Scientist: Which surface of the target does this antibody Fv cover? The protein is UPF0102 protein GLUCOINTEAF2_0202038, from Komagataeibacter.

Target sequence: MTQQDARPAQTGRQRRGRRAFSDGMAAERLAIADLQARGWRVLLHRARTRWGEVDIVALRAGCLMFAEIKARPSLLAAGEAIRPSQVARIMNAAQFLCAANPDWAYDSIRFDVGAVLPGNVVEWIPDAFRQY

Starting design: VH: EVQLQQSGAEIVRSGASVKLSCAASGFSLEDAFMHWVKQRPEQGLEWIGWIDPSQPVAAYAPKFQGKATMTADTSSNTAYLQLSRLTSEDTAVYFCNGESETDDGFLFNYWGQGTTLTVSS VL: DVLMTQTPLSLPVSLGDQASISCRSSQSVLSGDGNTYLEWYLQKPGQSPKLLIYKASNRFSGVPDRFSGSGSGTDFTLKISRVEAEDLGVYYCFQSMQLPFTFGGGTKLEIK

Computed backbone of the complex, before any changes:
Amino acid sequence: MTQQDARPAQTGRQRRGRRAFSDGMAAERLAIADLQARGWRVLLHRARTRWGEVDIVALRAGCLMFAEIKARPSLLAAGEAIRPSQVARIMNAAQFLCAANPDWAYDSIRFDVGAVLPGNVVEWIPDAFRQY
Amino acid sequence: EVQLQQSGAEIVRSGASVKLSCAASGFSLEDAFMHWVKQRPEQGLEWIGWIDPSQPVAAYAPKFQGKATMTADTSSNTAYLQLSRLTSEDTAVYFCNGESETDDGFLFNYWGQGTTLTVSS
Amino acid sequence: DVLMTQTPLSLPVSLGDQASISCRSSQSVLSGDGNTYLEWYLQKPGQSPKLLIYKASNRFSGVPDRFSGSGSGTDFTLKISRVEAEDLGVYYCFQSMQLPFTFGGGTKLEIK
């Protein structure tokens, strides 16, 4: 174990490589702008937890949303990229983030996928993680 | 060499506040989750809370909500624990811990030496 | 809160003995990600706690192979196959599955 082991976590959603990382940030910024245009208050971006990073946490009308952002050629491809271990990690991370932020006023929690499609179009799969 | 160096022993009057420090060397505080742990002889170890210095975001055990405030200064690579409205129940040794990423996930692998706090009447 | 119950509270031994320490959690500490968030620590007199075992059974780097952790769900055991003088101190189990994270009450390993 060395100091080299204490490096920043990467998002588990992005492929390896500098281009993939840069595309991920650009996609997340588009998703944030889209959420804000739809009346969401973005509470956190790239919220780090011991289970990994949550791309976006947002609140609207008592709904607290935890979102994973994916740049994909279609909405279907974005939905198919969800893995069961990622679901478990995001749910653990949400538990922590809610406990860390008791001032967040919400009535319900939702786990969404935001797809950033060709032409910088943002579409959403609401409640994308509820199979678990 | 990784080290968490905690501030020296404190004697503080009941009702006052105190701020304890935990200075990291050999790693960046931004790459770890920092924890604080309280130890009274008769009660063993109690987890106070967790802070992510890179945000920052913190979570507290319910009994320390309102009693403890964790902060971090990434420019000085130092984590802090502030305890308010001190009573004799706060007399304890306080440890900081750095939970850092490894190939096996995050582990509680770095401990400070502890700071003894004595609350006097 | 997840209550962590350790037994025994005190474990007197002779050097070279096998020692066994039990930890029981009030709720499962197995995550849906497949990991069990159960750690064991040793605190020697006047020192900070030191990590021995993580994820119920994995020895931390530098920990001798005479230490082993086992168990699942809610019942966990730390075994020391041949106690050495450096092993004396207080052992704590700890769960990091659910907030608030919680320690067991401790088991003091001491010479008869």

Colleague: It covers a loop bearing Arg48, Arg50 and Trp51, and a helical stretch including Asn92, Phe96 and Ala100. Unprefixed residues are the target's; H: and L: mark the binder's heavy and light chains, each numbered sequentially. All structures and shifts in binding here are computed, with no measurement to confirm them.

Scientist: How does L:Tyr37 to Trp, in CDR-L1, fare?

Colleague: It underperforms the starting design in silico. The tyrosine lies against Arg50, whereas the tryptophan mutant cannot be placed reliably. The larger ring may not fit, but that is conjecture. The start remains the incumbent, our best design so far.

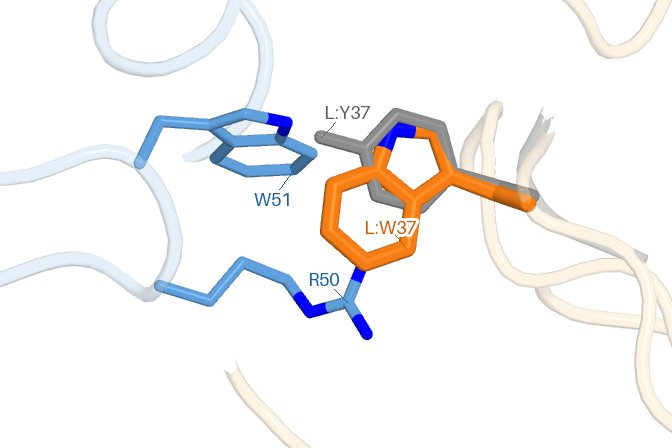
L:Tyr37 to Trp is overlaid on the earlier pose near Arg50 and Trp51, with the old side chain gray, the new one orange and target residues blue. Each close-up shows one of several predicted models, with close polar atoms joined by dashes; some don't hold up in repeat predictions, and the text doesn't count them.

Scientist: What about H:Val57 to Leu in CDR-H2, together with H:Phe106 to Tyr in CDR-H3?

Colleague: The calculation strongly favors this mutant, which becomes the incumbent. Leucine touches Ala100, as valine does. Tyrosine preserves the ring contact with Arg50 and adds a hydrogen bond to Arg48. A hydroxyl suits such a polar, arginine-rich patch, but neither substitution appears alone, so the credit cannot be divided.

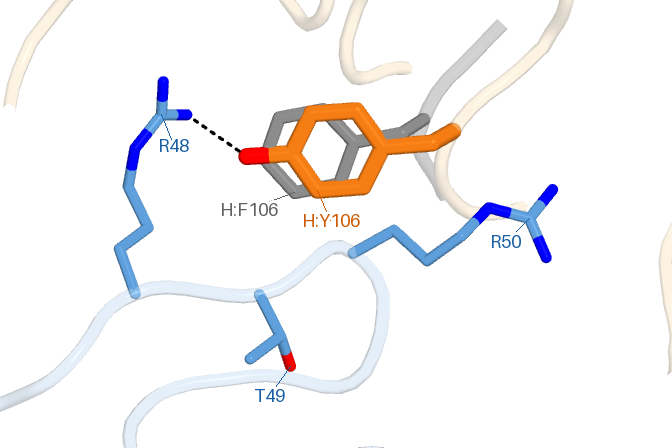
H:Phe106 to Tyr is shown with Arg48, Thr49 and Arg50.

Scientist: And L:Ser31 to Asn, in CDR-L1?

Colleague: It is disfavored by the calculation, so serine stays. Both side chains hydrogen-bond to Asn92, and the mutant even adds contact between L:Phe101 and Arg50. The contacts don't explain the decline; perhaps the larger amide is harder to accommodate.

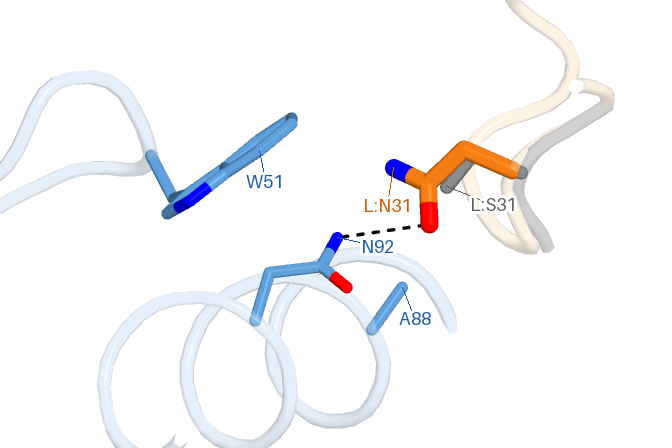
L:Ser31 to Asn appears near Trp51, Ala88 and Asn92, with the old binder overlaid on the new pose.

Scientist: What happens with L:Ser96 to Tyr, in CDR-L3?

Colleague: This mutant underperforms badly in silico and is dropped. Serine hydrogen-bonds to Arg50 through both backbone and side chain, while tyrosine yields no dependable model of the complex. A bulky ring probably cannot reproduce that close polar fit.

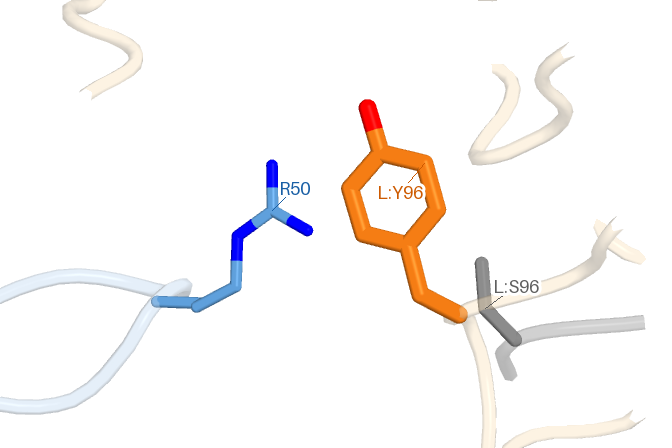
L:Ser96 to Tyr is shown beside Arg50.

Scientist: How about L:Ser31 to Gly?

Colleague: It outperforms the incumbent in silico and replaces it. Glycine gives up serine's hydrogen bond and only grazes Asn92. However, the backbone of neighboring L:Gly32 now bonds to Asn92, and L:Met97 meets Trp51. Removing the side chain may let the loop settle more comfortably against the helix.

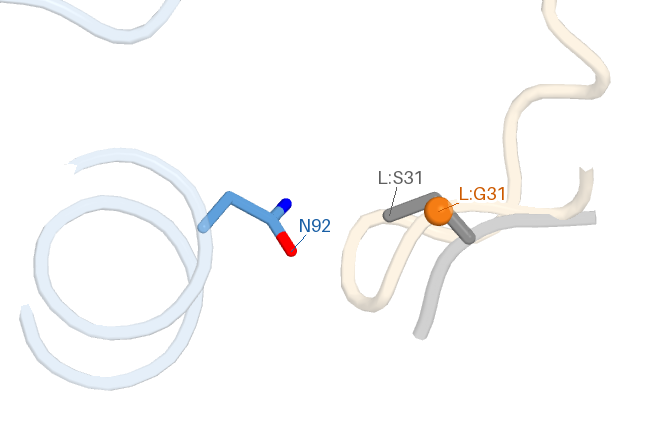
L:Ser31 to Gly appears beside Asn92, with the old binder overlaid on the new pose.

Scientist: And its neighbor, L:Gly32 to Phe?

Colleague: The calculation favors it, making this the new incumbent. The backbone bond to Asn92 survives, and the ring rests against Ala88, Met91 and Asn92. The pose shifts, and L:Met97 also reaches Asn92. Covering the nonpolar alanine and methionine, which glycine cannot do, plausibly explains the gain.

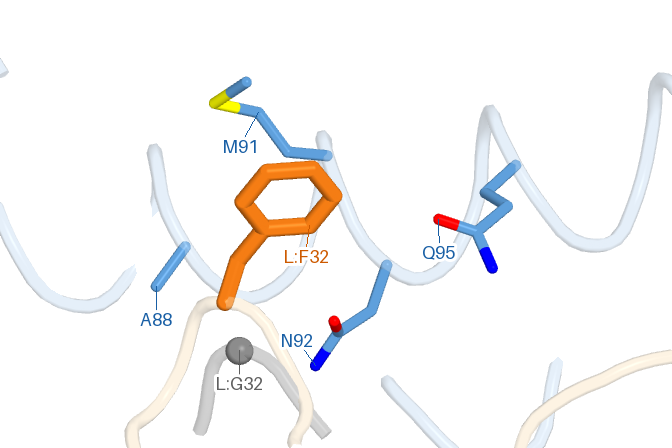
L:Gly32 to Phe is shown with Ala88, Met91, Asn92 and Gln95.

Scientist: What does L:Gly31 to Leu do?

Colleague: In silico it underperforms, and glycine is retained. Leucine makes fuller contact, against Trp51 and Asn92, and the L:Met97 backbone gains a hydrogen bond to Gln95. But the pose moves: L:Phe32 loses Ala88, and L:Met97 loses Trp51 and Asn92. Given the asparagine result too, I infer that bulk here costs more than it contributes.

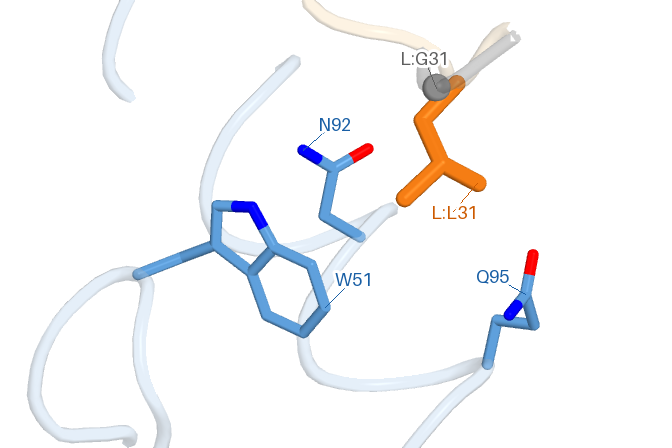
L:Gly31 to Leu appears near Trp51, Asn92 and Gln95, with the old binder overlaid on the new pose.

Scientist: What of H:Glu30 to Ala in CDR-H1, combined with H:Ser54 to Val in CDR-H2?

Colleague: The pair comes out about level with the incumbent and is not kept. Alanine maintains the backbone hydrogen bond to Arg48. Valine trades serine's hydrogen bond to that arginine for nonpolar contact, and H:Tyr106 loses its own bond to Arg48, apparently at little net cost.

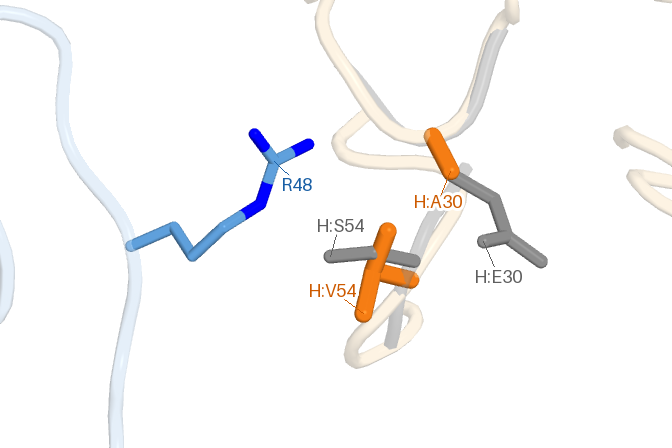
H:Glu30 to Ala and H:Ser54 to Val appear near Arg48, with the old binder overlaid on the new pose.

Scientist: And H:Glu30 to Ala alone?

Colleague: The calculation is essentially indifferent, so glutamate stays. The pose shifts, but the bond to Arg48 persists. It comes from the backbone, which likely makes the acidic side chain dispensable.

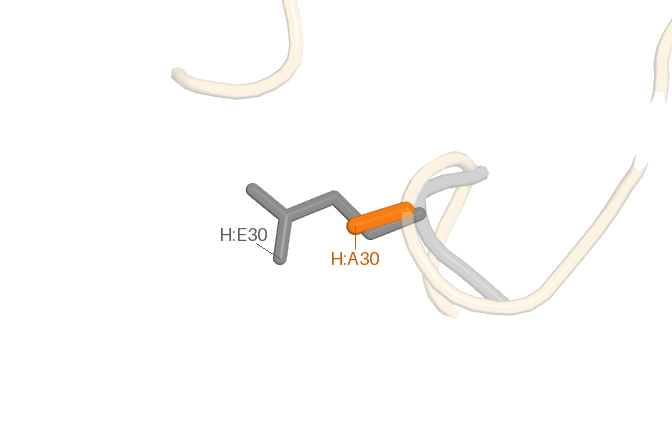
H:Glu30 to Ala is shown, with no target residue near enough to draw.

Scientist: How does H:Gln55 to Lys, in CDR-H2, compare?

Colleague: It roughly ties in silico and is left behind. Glutamine by now only skims Arg46, Ala47 and Arg48, whereas lysine donates hydrogen bonds to the backbone of His45 and Arg46. The pose shifts and H:Tyr106 loses its Arg48 bond, so gains and losses may cancel.

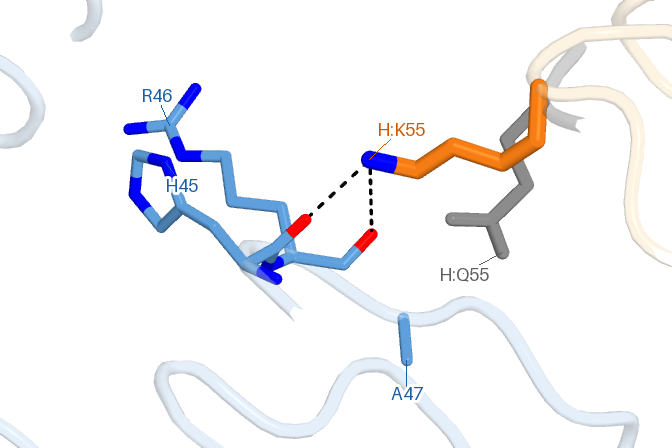
H:Gln55 to Lys appears near His45, Arg46 and Ala47, with the old binder overlaid on the new pose.

Scientist: What about L:Met97 to Leu, in CDR-L3?

Colleague: It is neither favored nor disfavored, and methionine remains. The branched leucine only brushes Trp51 and Asn92, where flexible methionine nestles against them. That snugness seems to add little.

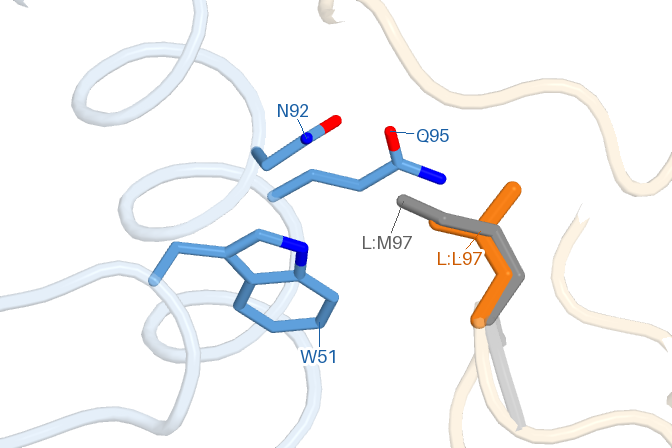
L:Met97 to Leu is shown with Trp51, Asn92 and Gln95.

Scientist: And H:Leu107 to Val with H:Phe108 to Met, both in CDR-H3?

Colleague: Predicted binding hardly changes, so neither carries forward. Neither residue at H:107 touches the target consistently. Methionine forfeits phenylalanine's contact with Arg50, and H:Tyr106 loses its Arg48 bond, but L:Glu39 gains a salt bridge to Arg50, which may compensate.

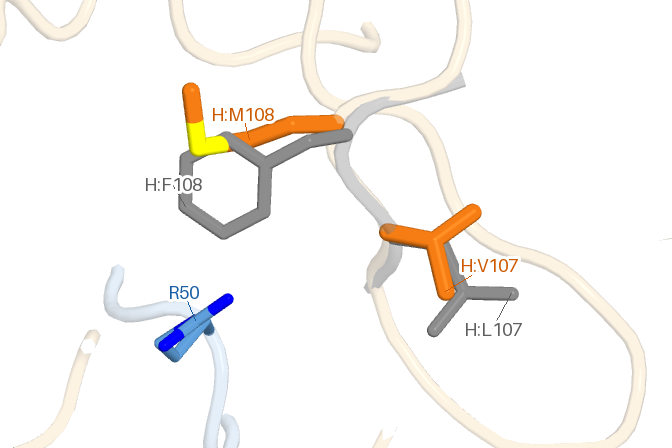
H:Leu107 to Val and H:Phe108 to Met are shown near Arg50.

Scientist: What does H:Ser54 to Val do by itself?

Colleague: It performs much like the incumbent in silico, and serine stays. Again valine leans on Arg48, and the bonds from H:Ser54 and H:Tyr106 to that arginine disappear. Either the new contact compensates, or those bonds contribute little.

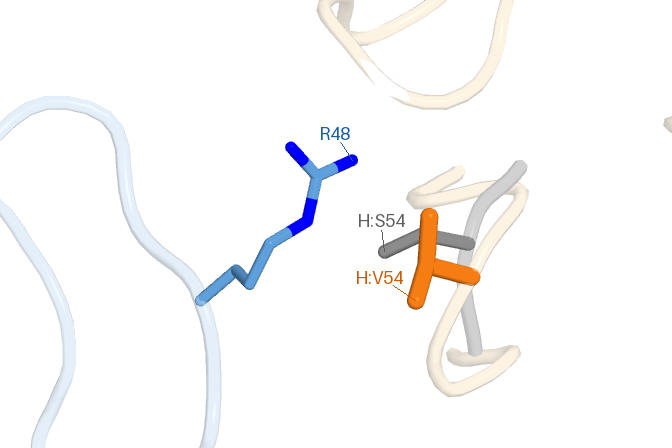
H:Ser54 to Val is shown beside Arg48.

Scientist: How about L:Thr36 to Asn, in CDR-L1?

Colleague: The calculation finds no clear difference, and threonine is kept. Although the pose shifts, neither polar side chain makes lasting contact with the target.

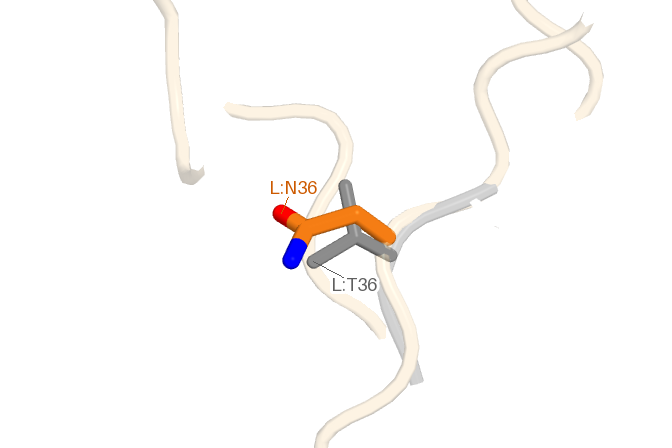
L:Thr36 to Asn appears with the old binder overlaid on the new pose and no target residue near enough to draw.

Scientist: And H:Ala58 to Lys, in CDR-H2?

Colleague: It about matches the incumbent in silico and is not adopted. Both residues merely graze Ala100. Elsewhere, H:Gln55 gains contact with Arg48 and L:Phe32 with Gln131, without evident benefit.

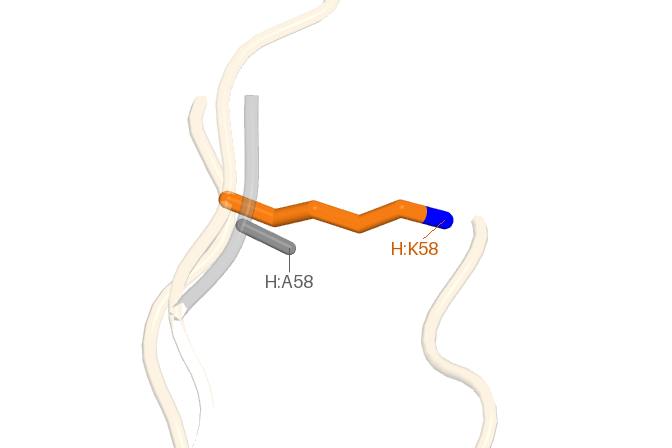
H:Ala58 to Lys is shown, with no target residue near enough to draw.

Scientist: Which design is best overall?

Colleague: The one carrying H:Val57 to Leu, H:Phe106 to Tyr, L:Ser31 to Gly and L:Gly32 to Phe. It far outperforms the start in silico, with a confidently modelled interface.

Final design: VH: EVQLQQSGAEIVRSGASVKLSCAASGFSLEDAFMHWVKQRPEQGLEWIGWIDPSQPLAAYAPKFQGKATMTADTSSNTAYLQLSRLTSEDTAVYFCNGESETDDGYLFNYWGQGTTLTVSS VL: DVLMTQTPLSLPVSLGDQASISCRSSQSVLGFDGNTYLEWYLQKPGQSPKLLIYKASNRFSGVPDRFSGSGSGTDFTLKISRVEAEDLGVYYCFQSMQLPFTFGGGTKLEIK

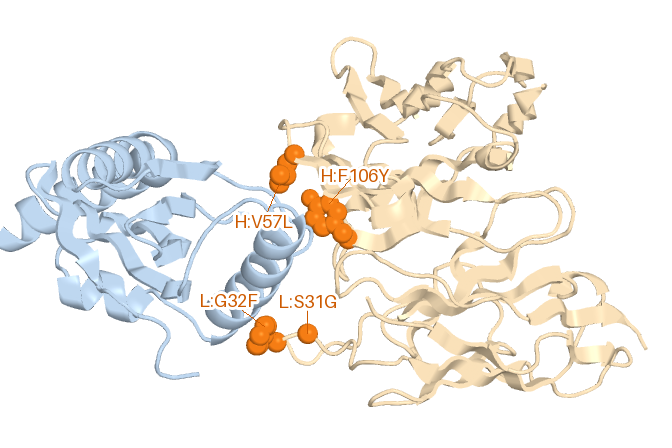
The final complex shows the target in pale blue, the binder in pale orange and side chains differing from the start as orange spheres.

Scientist: So what does this target want from a binder?

Colleague: The predictions favor designs that surround its arginines with acids and aromatic rings. H:Asp52 pairs with Arg48 and H:Glu99 with Arg50, while H:Phe33 lies against both, though these positions are never varied. Small, polar L:Ser96 bonds to Arg50, and L:Tyr37 ends up against Trp51. H:Tyr106 with H:Leu57 is favored as a pair, although the tyrosine's Arg48 bond can vanish without a net penalty.

Along the helix, the predictions favor glycine at L:31 beside phenylalanine at L:32, whose ring covers Ala88 and Met91 while its backbone bonds to Asn92. Hydrophobic H:Trp50, L:Leu99 and L:Phe101 cover Phe96. The calculation argues against enlarging L:31, L:37 or L:96, and extra contacts help little if neighboring residues lose theirs.